Student: The target is acyl-coenzyme A thioesterase 13 from flowering plants (Mesangiospermae): MENARESLQLAKEESDRVSQLTFPPHRPHLDSSFYEYYALRGIRVDRVEAGYVSCTFKVPSRLIDRNGNLASGAVANLVDEMGGALVHVEGLPMNVSVDMSISYLSTAKLDDELEIVSTLLGRKGGYSGTLVIVRNKLTGELIAEGRHSLFGKHASKM

The starting design is an 86-residue minibinder: SRRRRRVYRLAGIAALRLLNETQGIVSLGLLQSWNFELAARILAGASEEELEAYIEEIAEAARERYGPEVGEKVRRVMREVVREAQ

The two are predicted to dock like this:
């Protein structure tokens, strides 16, 4: 029986090579964020209305976890981005996330088309509450439900 | 202010529209950055000439990074934000 500890060790050369990996600098006003780009590439916005945004997202292979399911982190990215996008179409440009709560209710597989609907639950002062619902578009099965609260300085002051 | 909110709303919608039209080649965050800066300049009272110069700067950067079709889409949609904000 092979020793698992020995099989997990990196040779010094491999360790050095991995430690020296770099990514090109991200210039915020000029370059797309690698993280956001990796997570959202392929999303299509279907409808935008007051307090409502809907999108379609076909599950790509790059976001499948070792069990063949859409990774929970990818779902979190969808909740994050679509909550933010909703607040922005409501006319509040400078928002930061203050809370996210996500319920993972079912799974999604490679090539499933997902419907992602973001709605405004309410706004008070600088806080906005959003609800992001992820469903299998074909079956209607609820995949995930996310609450995403954002805060932004009020632009109407002065 | 209702005008401030309306102009920022136009910018947010423009970013989502560009996300669709560029098929995700340009990230949403970058599109938001470009359009929200445009909105800020509109609200600060920038002239039409100044706004066009900014739009051309961004469209050219987009062309260089993402190709001529993306650059043209960026230019067109950002000009629409200016027009709608008037």

How does it sit?

Tutor: All structures and binding outcomes here are predictions from a modelled interface, not measurements. On the binder's first helix, Tyr8 lies against target Gly91 and Pro93, and Leu16 nestles among target valines. A loop and the start of the second helix meet target Ser32 and Glu36, while binder Phe36 rests on target His88 and Pro93. The third helix reaches target Asp31 and Ser32.

Student: With that as the parent sequence, what do I13Y and Q23L do? Binder Ile13 touches target Val89, and Gln23 grazes target Arg41.

Tutor: The modelled interaction gets weaker. Tyr13 adds target Val48, and Leu23 skims target Gly42. These contacts don't explain the loss.

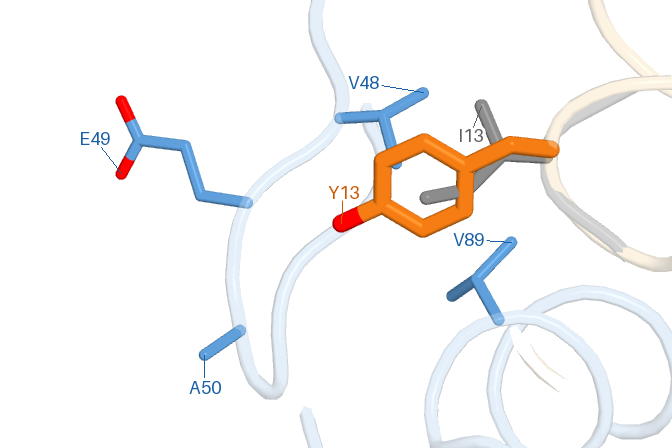
I13Y near target Val48 and Val89, with the old side chain gray, the new one orange and target residues blue. Here and below, any dashes link polar atoms that lie close in one sampled model; the description keeps to bonds found in a majority of the models.

Student: What about R9P, G29V and Q32M? Arg9 touches target Val89, the Gly29 backbone hydrogen-bonds to target Glu36, and Gln32 bonds to target His88.

Tutor: This variant has a far weaker modelled interaction. Val29 and Met32 keep their neighbours but lose the hydrogen bonds. Pro9 meets target Gly91 and, lacking an amide hydrogen, may distort the first helix.

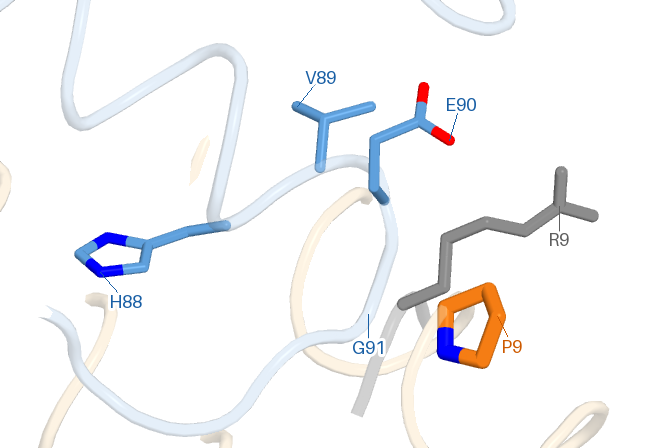
R9P beside target His88 through Gly91.

Student: And R6E with N20T? Binder Arg6 has no steady partner; Asn20 touches target Arg44 and bonds to the target's Val45 backbone.

Tutor: The modelled interaction is about the same, so the parent sequence stays. Thr20 preserves that bond and Glu6 remains free, which may be why little changes.

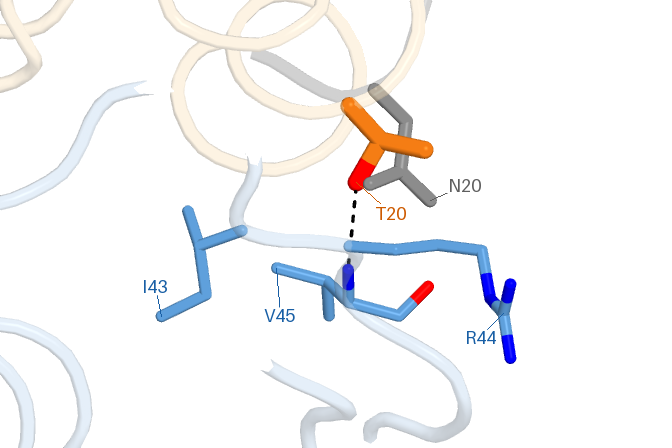
N20T beside target Ile43, Arg44 and Val45.

Student: Leu16 contacts target Val45, Val53 and Val89, and Leu19 contacts target Ile43. How do L16M and L19P fare?

Tutor: They weaken the modelled interaction. Met16 trades target Val53 for Val48 and Ala85, and Pro19 shifts to target Val45. Proline within a helix is a plausible cause, though neither change is tested alone.

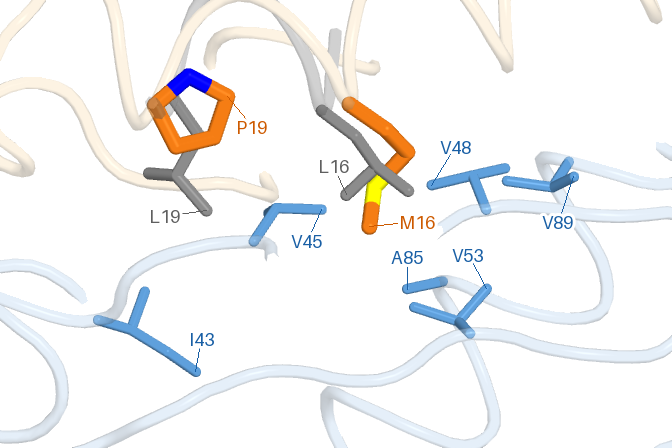
L16M and L19P among target Ile43, Val45, Val53 and Val89.

Student: Suppose Y8G, L16F and L28H come together. Tyr8 covers target Gly91 and Pro93, Leu16 sits among the target valines, and the Leu28 backbone bonds to target Glu36.

Tutor: The modelled interaction gets much weaker, and the binder cannot be placed reliably, so there are no contacts to read. Glycine removes the ring and tends to loosen helices, which could contribute.

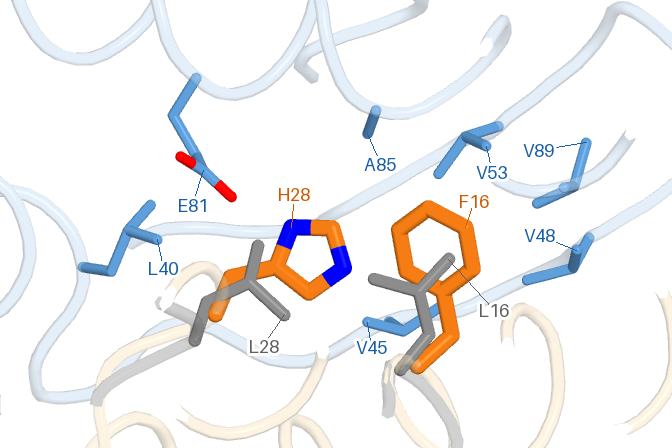
L16F and L28H, with target Leu40, Val45, Glu81 and Val89.

Student: What if L16F, at those same valines, is paired with F36S, where binder Phe36 meets target His88 and Pro93?

Tutor: The result is a weaker modelled interaction. Phe16 adds target Val48 and Ala85, but Ser36 only brushes target His88 and Met94. Losing the ring over target Pro93 may outweigh the additions, or Phe16 may crowd its site.

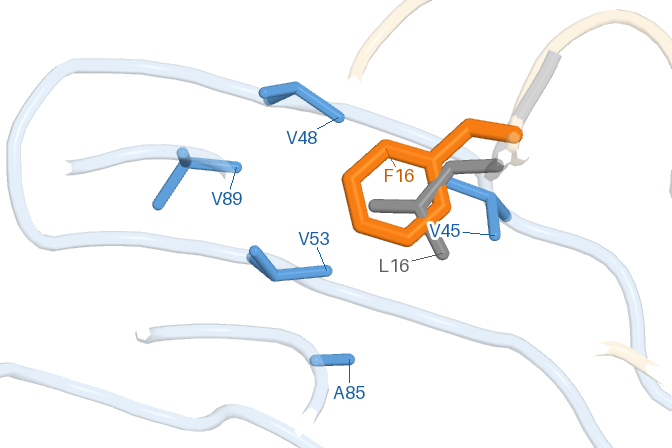
L16F among target Val45, Val48, Val53, Ala85 and Val89.

Student: How about R5Y and S27H? Arg5 touches target Gly91 near the like-charged target Arg123, and Ser27 lies against target Ser32 and Glu36.

Tutor: Weaker, as modelled. Tyr5 bonds to the target's Glu90 backbone and His27 to target Glu81, but Leu16 loses target Val45. The new side chains may make their bonds at the expense of fit elsewhere.

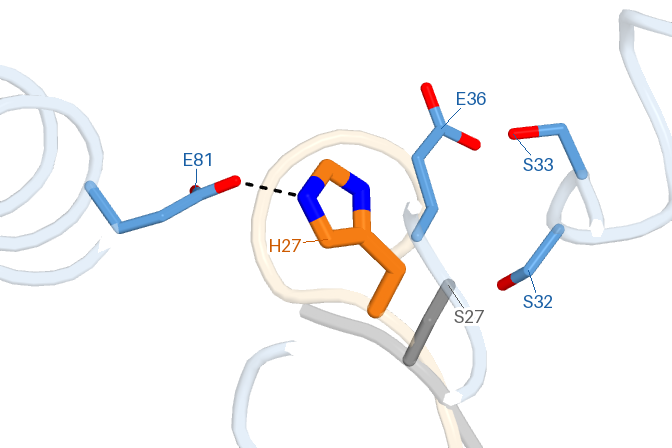
S27H near target Ser32, Glu36 and Glu81.

Student: What follows from E21R, I25E and L30Q? Binder Glu21 has no lasting contact, Ile25 skims target Ser32, Tyr37 and Arg41, and binder Leu30 lies along the target's His29 to Ser32 loop.

Tutor: The modelled interaction weakens. Gln30 bonds to that loop's backbone but covers less of it, and Tyr66 loses its bond to the target's Ser32 backbone. Polar contacts may be a poor substitute for leucine's nonpolar surface.

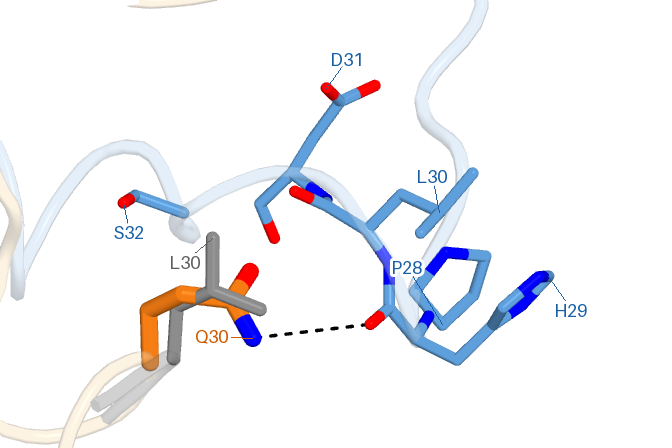
L30Q along target Pro28 through Ser32.

Student: And L16K, L30Y and Y66N? The leucines meet the target's valines and its His29 loop respectively, while Tyr66 hydrogen-bonds to target Ser32.

Tutor: The modelled interaction becomes far weaker, with no dependable binding arrangement. Burying a charged lysine among valines is probably costly, though the other changes may share the blame.

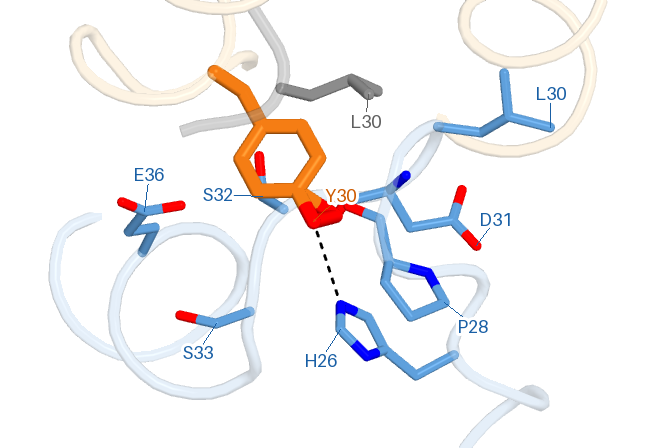
L30Y, with target Leu30, Asp31, Ser32 and Glu36.

Student: Binder Ser1 has no regular partner, and Tyr8 spans target Gly91 and Pro93. What do S1H and Y8I give?

Tutor: A weaker modelled interaction. His1 stays free, and Ile8 keeps target Gly91 but loses Pro93, perhaps because it lacks the ring's reach.

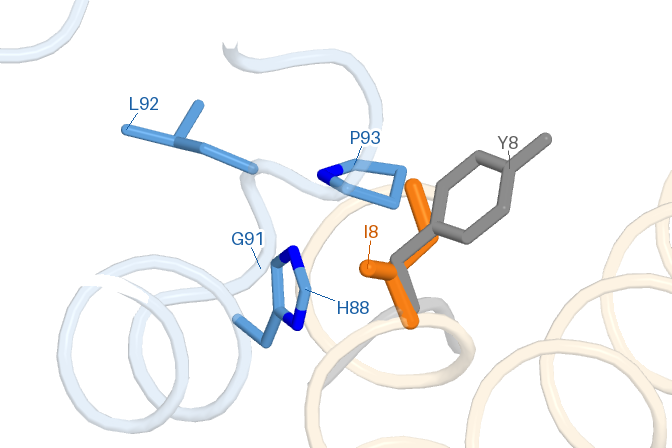
Y8I near target Gly91, Leu92 and Pro93.

Student: What about R4Y and W34L? Arg4 touches target Ala155, and Trp34 leans on target His29 and bonds to its backbone.

Tutor: Here the modelled interaction gets weaker. Tyr4 merely grazes target Pro93, and Leu34 hardly reaches target His29. Leucine cannot supply tryptophan's side-chain hydrogen bond, and losses at either site could matter.

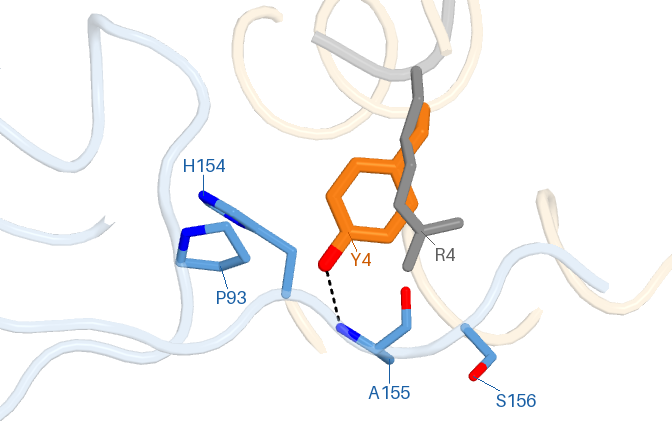
R4Y near target Pro93, His154 and Ala155.

Student: And Y8L with Q23D, replacing the ring over target Gly91 and Pro93 and the glutamine that skims target Arg41?

Tutor: The pair weakens the modelled interaction. Leu8 keeps both partners and Asp23 brushes target Gly42, but Arg5 loses target Gly91 and Leu16 loses target Val53. The first helix may be seated less well.

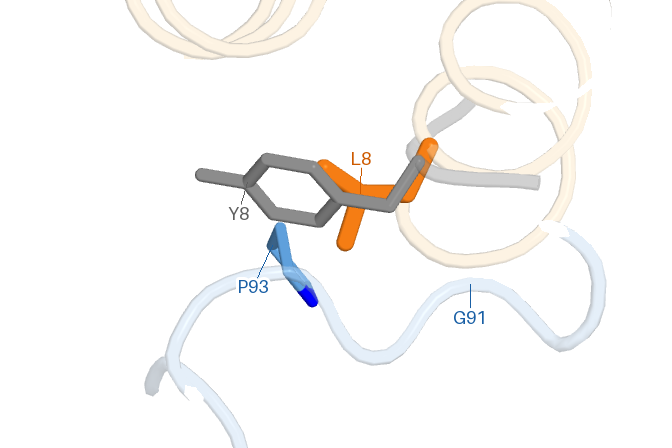
Y8L against target Gly91 and Pro93.

Student: What do L19I, L28I and L30D do? Leu19 touches target Ile43, the Leu28 backbone bonds to target Glu36, and binder Leu30 lines the target's His29 loop.

Tutor: They make the modelled interaction weaker. Ile19 adds target Val45, Ile28 exchanges its bond for contact with target Leu40 and Glu81, and Asp30 holds only target Ser32. Reduced loop coverage and a negative charge near target Asp31 may both hurt.

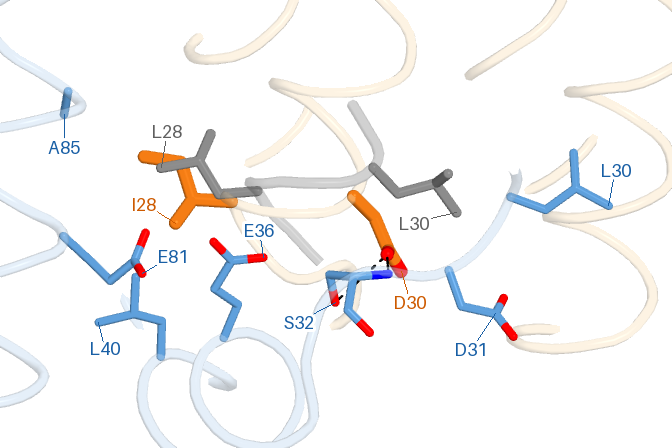
L30D and L28I near target Asp31, Ser32, Leu40 and Glu81.

Student: How do Y8M and I13L fare? Tyr8 rests on target Gly91 and Pro93, and Ile13 touches target Val89.

Tutor: The modelled interaction comes out weaker, so the parent sequence is still the starting design. Met8 retains both partners and Leu13 adds target Val48, so the contacts offer no clear reason. Every variant replacing binder Tyr8 loses ground, suggesting its flat ring suits the patch, but each carries other changes.

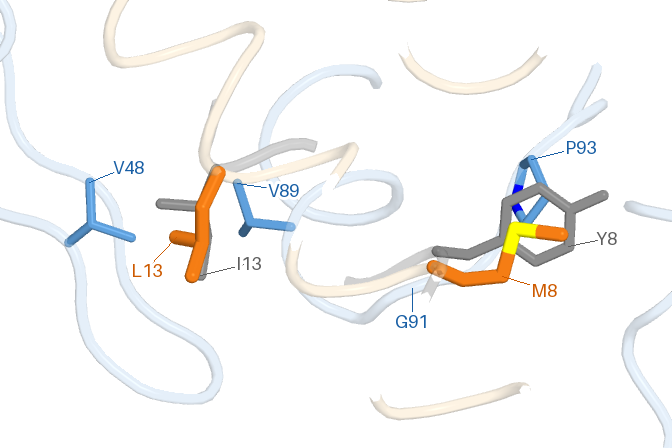
Y8M and I13L near target Val48, Val89, Gly91 and Pro93.

Student: What about Q23E and S33D? Gln23 grazes target Arg41, and binder Ser33 bonds to target His29.

Tutor: The modelled interaction gets stronger, and both changes enter the parent sequence. Glu23 makes a backbone hydrogen bond with target Arg41, while Asp33 has no steady partner. Added negative charge may suit the target's arginines, though the earlier variant with the shorter Asp23 suggests charge alone is not enough.

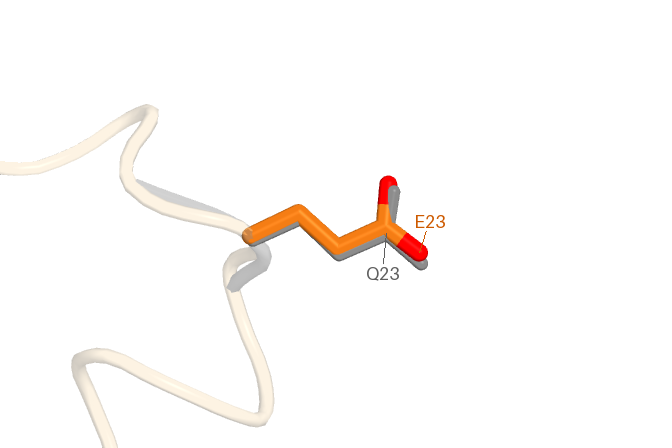
Q23E, with no target residue close enough to be drawn.

Student: From there, what of L19M, L28I and G29P? Leu19 meets target Ile43, and the Leu28 and Gly29 backbones bond to target Glu36.

Tutor: The modelled interaction is much weaker, so none is kept. Met19 adds target Val45, but both bonds to target Glu36 vanish. Proline has no amide hydrogen to offer, and valine at binder position 29 also loses this bond, so glycine's small size probably matters too.

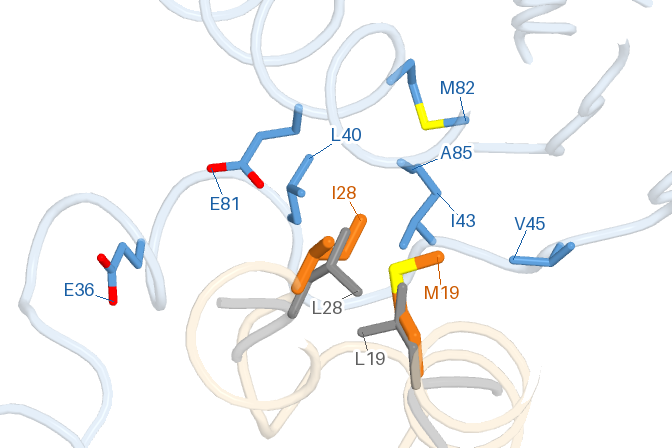
L28I and L19M near target Glu36, Ile43, Val45 and Glu81.

Student: And N20D with I25L? Asn20 sits against target Arg44 and Val45, while Ile25 only skims target Ser32, Tyr37 and Arg41.

Tutor: They strengthen the modelled interaction and are carried forward. Asp20 keeps the bond to the target's Val45 backbone and adds a salt bridge to target Arg44, while Leu25 settles against target Arg41. Charge pairing and closer packing could each help.

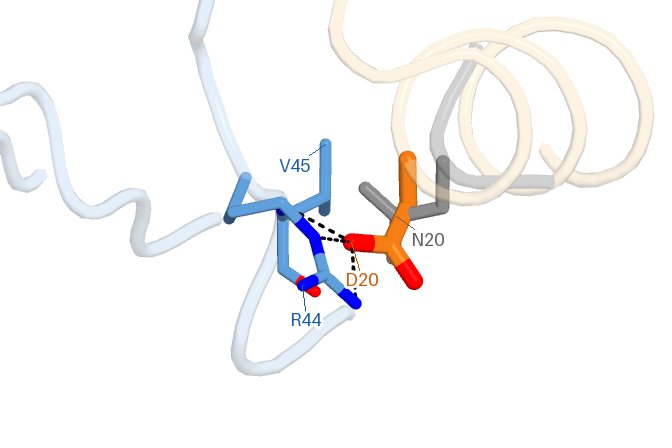
N20D beside target Arg44 and Val45.

Student: What happens with I13K, Q32N and F36W? Ile13 now just brushes target Val48 and Val89, Gln32 bonds to target His88, and Phe36 covers target His88 and Pro93.

Tutor: The modelled interaction grows stronger, making this the parent sequence. Lys13 stays peripheral, Asn32 keeps the bond, and Trp36 extends to target Met94. Binder Arg65 also regains a salt bridge with target Asp31. The broader ring is a plausible contributor, but no variant isolates it.

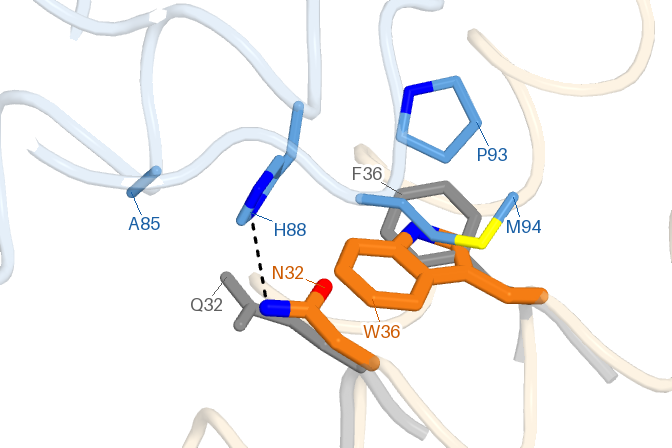
F36W and Q32N near target His88, Pro93 and Met94.

Student: Which design is best overall?

Tutor: That one, carrying I13K, N20D, Q23E, I25L, Q32N, S33D and F36W. Its modelled interaction is far stronger than the starting design's, and its interface is confidently predicted. Its sequence is: SRRRRRVYRLAGKAALRLLDETEGLVSLGLLNDWNWELAARILAGASEEELEAYIEEIAEAARERYGPEVGEKVRRVMREVVREAQ

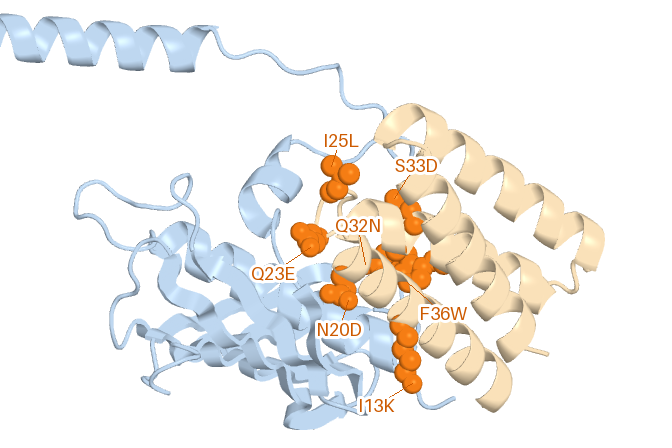
The final complex, with the target pale blue, the binder pale orange and changed side chains as orange spheres.

Student: So what does this target want from a binder?

Tutor: Because changes come in groups, the roles of single positions are inferences. The predictions favor nonpolar coverage: binder Leu16 among the target valines, binder Leu30 along the target's His29 loop, and aromatic Tyr8 and Trp36 around target Pro93. They also favor acidic Asp20 and Glu23, both paired with target Arg44 in the final design, small Ser27 and Gly29 at target Glu36, and a hydrogen-bonding amide at binder position 32 for target His88. They disfavor proline in these helices, charge at position 16, polar replacements at position 30, and loss of the rings at positions 8 and 36.